# Fitting an antibody to a DUF4878 protein

The surface this antibody covers is a largely helical patch where a tyrosine and some aliphatic side chains sit beside acidic residues. It belongs to a DUF4878 domain-containing protein from Bacteroidota.

Target sequence: MKKLNLYPYCAAVLVFIFLSCDSESTIDNATSFDSKISDFSDEPATKHVNFNHPVKVVESVFEAARTYNLEILNNLCDPFGENNDASRKICELSDDEIDIFVHEFSEGMILDNVMIKGDTARVPIRYGINGDKESIITLIKREKKWFILNF

Starting antibody Fv: VH: QVQLVESGPALVKPTQTLTLTCSFSGFPLNVERIAVSWIRQPPGKALEWLALIDHDDDKSYSSSLKTRLTISKDTSKSQVVLTMTNMDPVDTATYYCARVLIYGSPKYARLNLWGRGTLVTVSS VL: QPVLTQPPSASGTPGQRVTISCSGSSSNIGSFAVSWYQQVPGTAPKLLIYGNNKRRSGVPDRFSGSKSATSASLAISGLQSEDEADYYCAANDSSLPLATVFGGGTKLTVL

In silico complex, binder last:
Amino acid sequence: MKKLNLYPYCAAVLVFIFLSCDSESTIDNATSFDSKISDFSDEPATKHVNFNHPVKVVESVFEAARTYNLEILNNLCDPFGENNDASRKICELSDDEIDIFVHEFSEGMILDNVMIKGDTARVPIRYGINGDKESIITLIKREKKWFILNF
Amino acid sequence: QVQLVESGPALVKPTQTLTLTCSFSGFPLNVERIAVSWIRQPPGKALEWLALIDHDDDKSYSSSLKTRLTISKDTSKSQVVLTMTNMDPVDTATYYCARVLIYGSPKYARLNLWGRGTLVTVSS
Amino acid sequence: QPVLTQPPSASGTPGQRVTISCSGSSSNIGSFAVSWYQQVPGTAPKLLIYGNNKRRSGVPDRFSGSKSATSASLAISGLQSEDEADYYCAANDSSLPLATVFGGGTKLTVL
């Protein structure tokens, strides 16, 4: 972050006798104080997930894999529990499955032809260790938020 | 292959310095939720935690052994190194390195993946 | 120094339920989730239970973990001969960042 203060200065020549030692306005846009406070806050694991768009939810799966931020995965799935078996395995990822998940999804990408119809969405993806797998992730909208339903 | 493998001398004389290397593969050590730890186990005895190093090069040491232990990492070689000075016959043990996963609210560490261990004998 | 306390041994016959206790303090079990490790003699330990009560994939549901205040418990129902092993509880301790304190281990014998 950036600190406050535009410093004043004065022009010293006679043409600039109107020089005032102008204080440049100080805009303190960043402090380490906010960083320290966030270190002590109990923020939910999903605070940076954008549930308002199905594409953003799918991107969160790939980001979780890249950063080992795996605690969010259960919260990305349907809160009504209507997930199919394949999506449920991701929602309930076991400790011994994390490496396979990370290797499969770290370089995942969303393909063309995303379809959103009412409360459902279909998001085509390419994934797998060598980008050799394709699937369609189906999402459902619940109370204005999008969740993964089927793989 | 996701694994950790310990290497180092099998025999060390009293007073010598032990250097152990943990070579890991299949996971990074530059992400916040992964660390590497060293644990030892004397023959027939309980597990004893020794040290940990995380992604930010922050280190933790057993309070009883901290003056004798140094842990370091080289992420470019996928290695973590433990050094233990002034070895004694009571330090004879199998030494393990393990991957630490750091999750939860509040966050806690668990040893999700272990190396096979390497026996170090300290004998005059 | 906080050390988690386990009974040094436990035993049962096939089909029985056995419970292994783990006693700690507010600085470890009282503040952090408990993990359990299984060690078959001659092998490295393996994580069995994490987060107090979560089993790893492949661990039978006859293994269960629980925690109350500063104590934890591993229960094994329907005891089988392959359950014979050493069992260690573990937790973090607030005195050191991410330090692990282990229990002394319990040798489980299946009679």
């Amino acid at each position: 972050m950036k600190k406050l203060n535009l410093y004043p200065y004065c022009a010293a020549v006679l043409v600039f006798i109107f020089l005032s030692c102008d204080s440049e306005s100080t805009i303190d846009n960043a402090t380490s104080f906010d960083s320290k406070i966030s270190d002590f806050s109990d923020e939910p694991a999903t605070k940076h997930v954008n549930f308002n768009h199905p594409v953003k939810v799918v991107e969160s799966v790939f980001e979780a894999a890249r950063t080992y931020n795996l605690e969010i995965l259960n919260n990305l799935c349907d809160p009504f529990g209507e997930n199919n078996d394949a999506s449920r395995k991701i929602c309930e990822l076991s400790d011994d499955e994390i490496d396979i998940f990370v290797h499969e999804f770290s370089e995942g990408m969303i393909l063309d032809n995303v379809m959103i119809k009412g409360d459902t969405a279909r998001v085509p993806i390419r994934y797998g260790i060598n980008g050799d797998k394709e699937s369609i992730i189906t999402l459902i909208k619940r109370e204005k938020k999008w969740f993964i339903l089927n793989f | 292959q996701v694994q950790l493998v310990e290497s180092g001398p099998a025999l060390v004389k009293p007073t010598q310095t032990l250097t152990l290397t943990c070579s890991f593969s299949g996971f990074p050590l530059n992400v916040e939720r992964i660390a590497v730890s060293w644990i030892r186990q004397p023959p027939g005895k309980a597990l004893e935690w020794l040290a940990l190093i995380d992604h930010d090069d922050d280190k933790s040491y057993s309070s009883s052994l901290k003056t004798r232990l140094t842990i370091s990492k080289d992420t470019s070689k996928s290695q973590v190194v433990l050094t233990m000075t002034n070895m004694d016959p009571v330090d004879t043990a199998t030494y393990y390195c393990a991957r630490v996963l750091i999750y939860g609210s509040p966050k806690y560490a668990r040893l999700n993946l272990w190396g096979r261990g390497t026996l170090v004998t300290v004998s005059s | 120094q906080p050390v988690l306390t386990q009974p040094p041994s436990a035993s049962g016959t096939p089909g029985q339920r056995v419970t292994i206790s783990c006693s700690g303090s507010s600085s470890n079990i009282g503040s952090f989730a408990v993990s359990w490790y299984q060690q078959v003699p001659g092998t490295a330990p393996k994580l069995l239970i994490y987060g107090n009560n979560k089993r790893r994939s492949g661990v039978p549901d006859r293994f269960s973990g629980s925690k109350s205040a500063t104590s934890a418990s591993l229960a094994i129902s329907g005891l089988q001969s392959e359950d014979e092993a050493d069992y260690y509880c573990a937790a973090n301790d607030s005195s050191l960042p991410l330090a692990t304190v282990f229990g002394g281990g319990t040798k489980l014998t299946v009679l």

Nothing here is measured: every structure is modelled, and every effect on binding is a computed judgment of that interface. Residues are numbered sequentially along each chain, not by an antibody scheme. Each design mutates the current lead, initially the starting antibody.

## The heavy-chain loops around target Y68

Q: True or false: heavy-chain R33Y/Y103L strengthens predicted binding?

A: False; it gets much weaker. In the current lead, heavy-chain R33 in CDR-H1 hydrogen-bonds to target N69. Heavy-chain Y103 in CDR-H3 bonds to the backbone of target Y68 and rests against Y68, L70 and E71. The mutant has no reliable pose. It gives up both a positive charge and an aromatic hydrogen-bond donor, and either loss could matter.

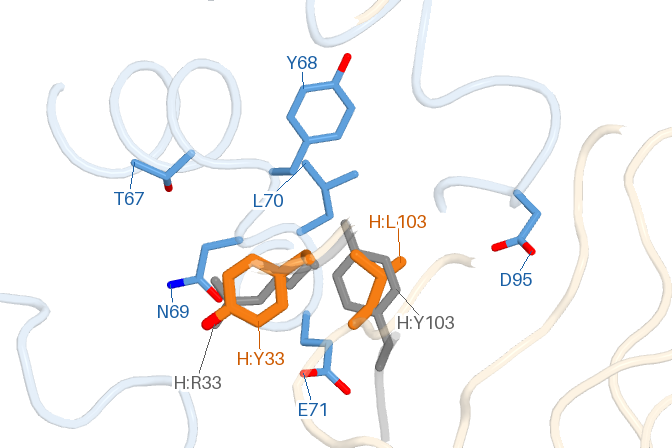
Heavy-chain R33Y/Y103L is overlaid on the earlier pose near target Y68, N69 and E71, with old side chains gray, new ones orange and target residues blue. Throughout, dashed lines are the polar contacts of just the one model drawn; only those that persist from model to model count as bonds in the text.

Q: Weaker or stronger: the design with heavy-chain P28V/R99Y?

A: Much weaker, by prediction. Heavy-chain P28 in CDR-H1 normally lies against target Y68, while heavy-chain R99 in CDR-H3 forms a salt bridge with target D99. The mutant cannot be placed with confidence. Losing proline's rigidity or the charge pair could explain this.

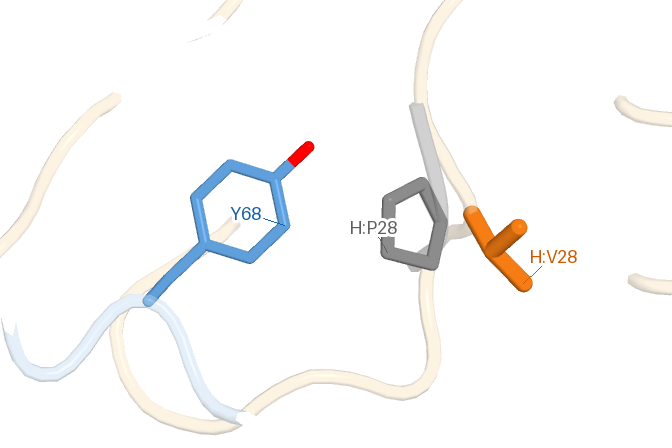
Heavy-chain P28V is overlaid on the earlier pose beside target Y68.

Q: Any binding penalty from heavy-chain I34F/G104R?

A: Yes, a large predicted one. Heavy-chain residue 34 in CDR-H1 still touches target Y68, and residue 104 in CDR-H3 keeps its backbone hydrogen bond to target E71. The antibody shifts, gaining contacts with target F33 and F40 and a salt bridge from heavy-chain R33 to target E71. Heavy-chain Y103 loses its bond to the target Y68 backbone. These contacts do not readily explain so large a drop.

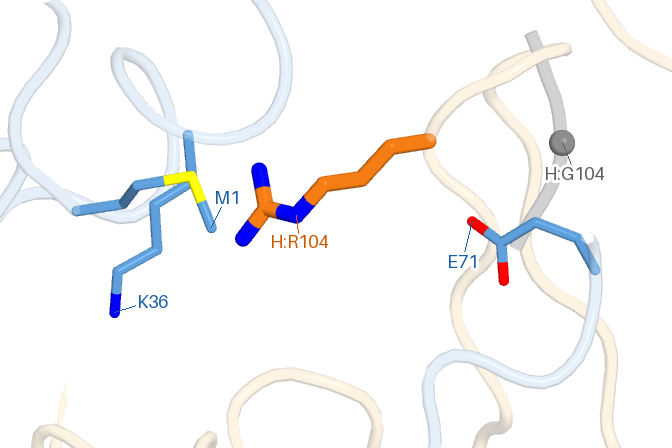
Heavy-chain G104R appears with target M1, K36 and E71, the old binder overlaid on the new pose.

Q: True or false: heavy-chain R33K with light-chain Y50I improves predicted binding?

A: True, and this design becomes the current lead. The pose shifts, and heavy-chain K33 lies against target Y68 and N69 without arginine's hydrogen bond. The light-chain framework residue Y50 packed against target D95 and bonded to its backbone, whereas I50 only grazes it. The contacts leave the gain unexplained, and neither mutation can take sole credit.

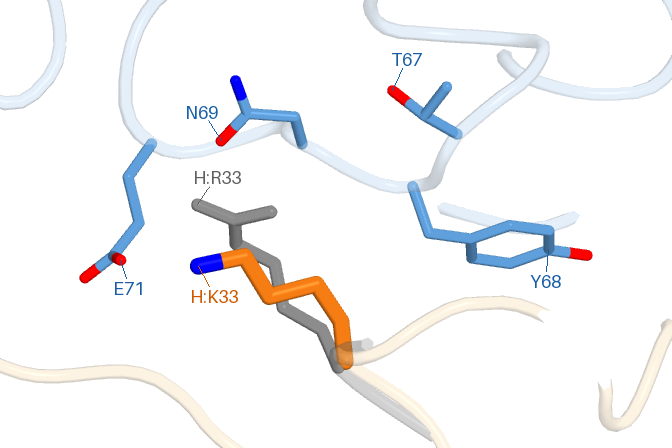
Heavy-chain R33K appears with target Y68, N69 and E71, the old binder overlaid on the new pose.

## CDR-H3 between target Y68 and D99

Q: Does heavy-chain L101I/N112S make the design weaker or stronger?

A: It is predicted to bind far more weakly. In the current lead, heavy-chain L101 sits against target D95, which heavy-chain N112 just brushes. No dependable pose emerges after mutation. Branching closer to the backbone at 101 or a shorter reach at 112 might disturb the loop's fit.

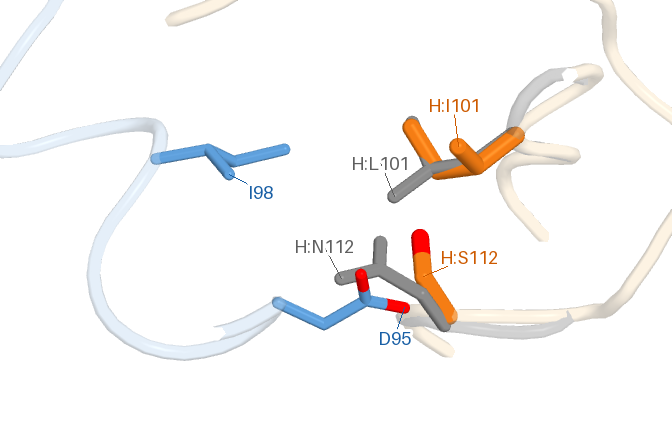
Heavy-chain L101I/N112S is overlaid on the earlier pose near target D95 and I98.

Q: Is there a penalty for heavy-chain R99Y alone?

A: Yes, the computed penalty is severe. Tyrosine cannot replace arginine's salt bridge to target D99, and the pose becomes uncertain. This mutation is damaging even without heavy-chain P28V, suggesting that the charge pair is an anchor.

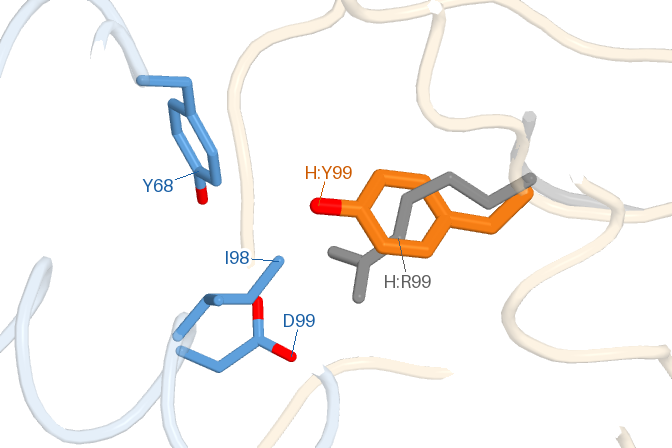
Heavy-chain R99Y is overlaid on the earlier pose near target Y68, I98 and D99.

Q: True or false: heavy-chain V100I/L101Y strengthens modelled binding?

A: True, and both mutations join the current lead. Where leucine touched target D95, heavy-chain Y101 nestles against target Y68, L70 and I98 and hydrogen-bonds to the backbones of Y68 and L70. As the pose adjusts, heavy-chain Y103 and G104 lose their bonds to target Y68 and E71, respectively.

Tyrosine plausibly suits this spot because its ring covers nonpolar side chains while its hydroxyl reaches exposed backbone. Heavy-chain residue 100 makes no consistent target contact before or after, but it could contribute by shaping the loop.

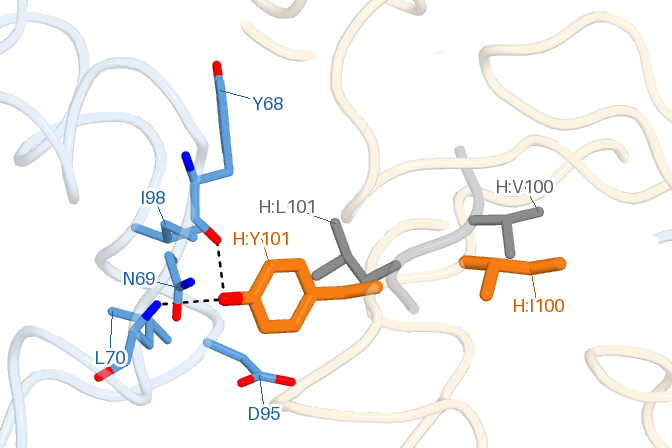
Heavy-chain V100I/L101Y appears with target Y68, L70, D95 and I98.

Q: Weaker or stronger: heavy-chain Y103L with the light-chain reversion I50Y?

A: Weaker, in the prediction. Heavy-chain Y103 touches target L70, E71 and N74 and hydrogen-bonds to N74; leucine keeps only the E71 contact. Light-chain Y50 regains its packing and backbone bond at target D95, and other polar contacts form, but in the shifted pose heavy-chain Y101 loses target L70. The lost packing may outweigh the gains, though the mutations cannot be judged separately.

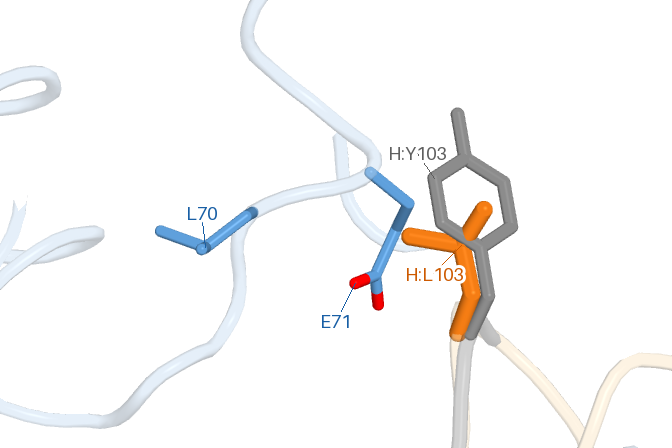
Heavy-chain Y103L appears with target L70 and E71, the old binder overlaid on the new pose.

Q: Does heavy-chain Y101K carry a binding cost?

A: Yes, a steep predicted cost. The ring that fitted against target Y68, L70 and I98 is gone, along with its hydroxyl, and no convincing pose remains. Despite the acidic residues nearby, this position seems to call for nonpolar packing more than positive charge.

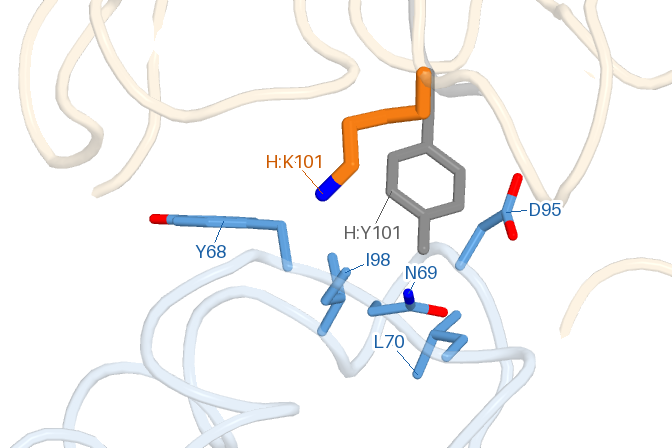
Heavy-chain Y101K is overlaid on the earlier pose near target Y68, L70 and I98.

## The acidic stretch around target D95 and D96

Q: True or false: heavy-chain G104S with light-chain S57N tightens predicted binding?

A: False; it is essentially unchanged, so the current lead stays. Both original residues make only glancing contact. After a shift in pose, the heavy-chain S104 backbone bonds to target E71, and light-chain N57 in CDR-L2 bonds to target E97. Heavy-chain K33 and S105 also engage E71, while heavy-chain Y103 leaves target L70. Extra polar contacts need not help, perhaps because they replace bonds to water.

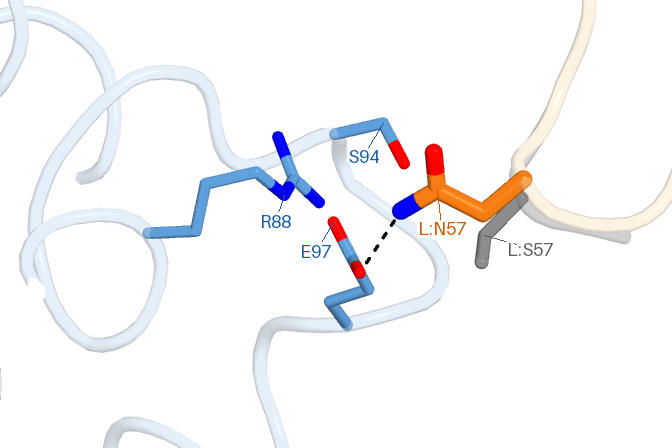
Light-chain S57N appears with target R88, S94 and E97, the old binder overlaid on the new pose.

Q: Is binding weaker or stronger with heavy-chain Y101T/R110G?

A: It is expected to be much weaker. Threonine lacks tyrosine's reach toward target Y68, L70 and I98, and glycine removes the salt bridge from CDR-H3 to target D95. The mutant has no trustworthy pose, and either loss could be responsible.

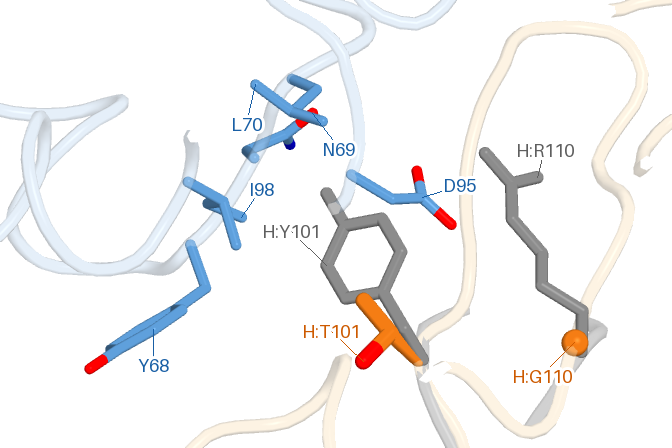
Heavy-chain Y101T/R110G is overlaid on the earlier pose near target Y68, L70, D95 and I98.

Q: Any penalty from light-chain S57G?

A: None; it is a predicted bonus, and this design becomes the current lead. Serine only skims target S94, D96 and E97. With glycine, the pose shifts and the residue's backbone hydrogen-bonds to target D96. Serine makes that bond in some earlier designs, so glycine's small size and flexibility may simply ease the fit in this setting.

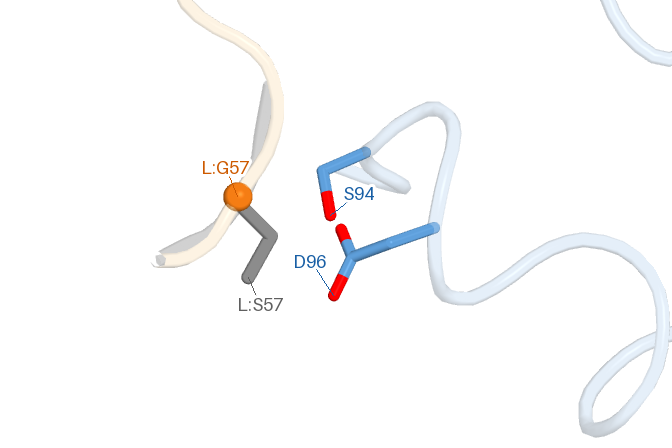
Light-chain S57G appears with target S94 and D96, the old binder overlaid on the new pose.

## Heavy-chain contacts with target E71 and D95

Q: True or false: heavy-chain K33D strengthens computed binding?

A: False; it falls sharply. In the current lead, heavy-chain K33 lies along target Y68 and N69 and now forms a salt bridge with E71. Aspartate is shorter and would probably repel that glutamate. Its pose cannot be reliably modelled.

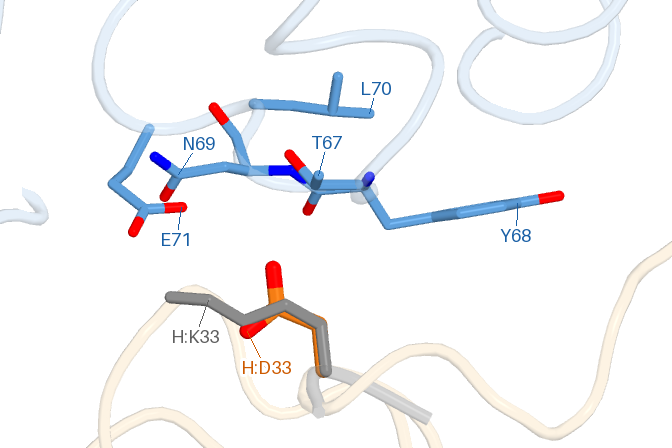
Heavy-chain K33D is overlaid on the earlier pose near target Y68, N69 and E71.

Q: Weaker or stronger: the design with heavy-chain K33Y?

A: Predicted binding is far weaker. Tyrosine offers packing surface but cannot form the salt bridge to target E71, and the antibody's placement is again uncertain. Arginine and lysine both support a pose here, which points to a preference for a long, positive side chain.

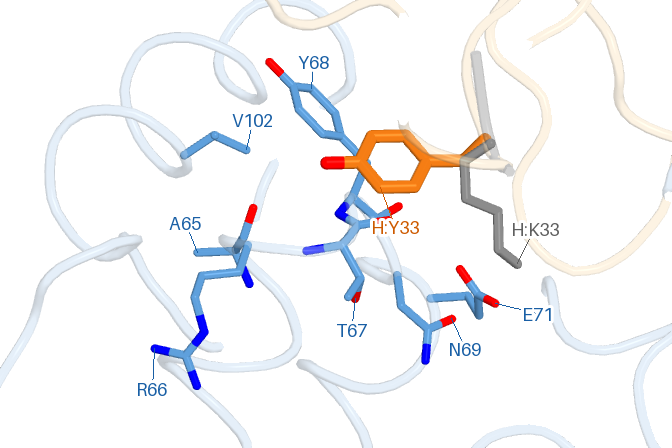
Heavy-chain K33Y is overlaid on the earlier pose near target T67, Y68, N69 and E71.

Q: Does binding pay a price for heavy-chain D58L/N112I?

A: Yes, a large one is predicted. Heavy-chain N112 in CDR-H3 now touches and hydrogen-bonds to target D95, a bond isoleucine's side chain cannot make. Heavy-chain D58 in CDR-H2 has no lasting target contact, though replacing it could unsettle its loop. With no credible mutant pose, the cause stays open.

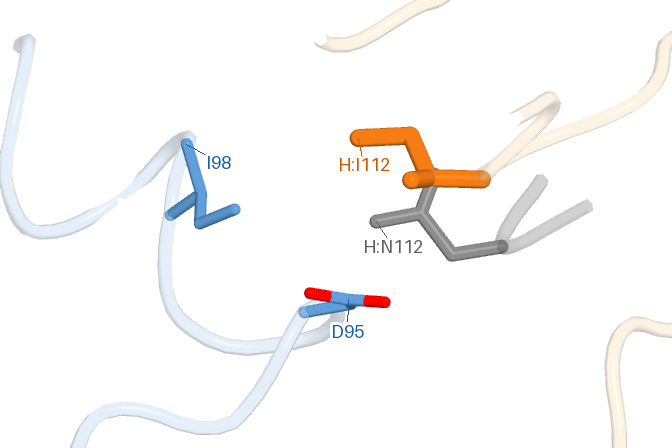
Heavy-chain N112I appears with target D95 and I98.

## The whole interface

The best design carries heavy-chain R33K/V100I/L101Y and light-chain Y50I/S57G. It has a confidently modelled interface and is predicted to bind far better than the starting antibody.

Final sequence: VH: QVQLVESGPALVKPTQTLTLTCSFSGFPLNVEKIAVSWIRQPPGKALEWLALIDHDDDKSYSSSLKTRLTISKDTSKSQVVLTMTNMDPVDTATYYCARIYIYGSPKYARLNLWGRGTLVTVSS VL: QPVLTQPPSASGTPGQRVTISCSGSSSNIGSFAVSWYQQVPGTAPKLLIIGNNKRRGGVPDRFSGSKSATSASLAISGLQSEDEADYYCAANDSSLPLATVFGGGTKLTVL

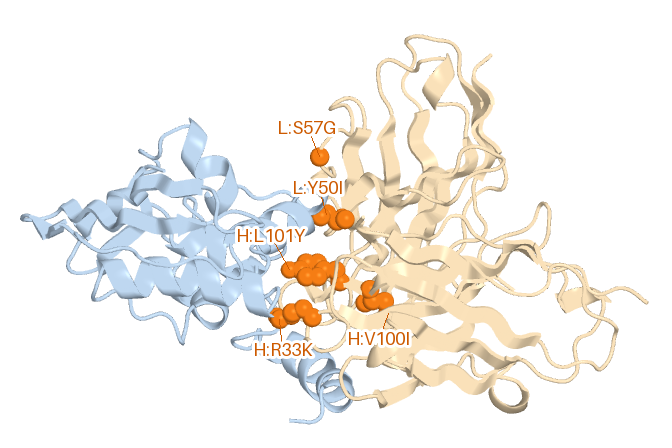
The final complex shows the target in pale blue and the binder in pale orange, with side chains that differ from the start as orange spheres.

The predictions favor a nonpolar center flanked by positive charges. Heavy-chain P28, V31 and I34 gather around target Y68, while a tyrosine at heavy-chain 101, introduced together with I100, covers target Y68, L70 and I98 and bonds to the backbone. Heavy-chain Y103 rests against target E71. Around them, heavy-chain K33, R99 and R110 pair with target E71, D99 and D95, respectively. The acidic stretch also appears to suit a polar side chain at heavy-chain 112, arginine at light-chain 56 and glycine at light-chain 57.

The clearest things to avoid are aspartate or tyrosine at heavy-chain 33, tyrosine at 99 and lysine at 101. Changes at heavy-chain 28, 34, 58, 103, 110 and 112, and arginine at 104, also fare poorly, but are tested only in pairs. Overall, the predictions favor preserving the central packing and its neighboring salt bridges over simply adding hydrogen bonds.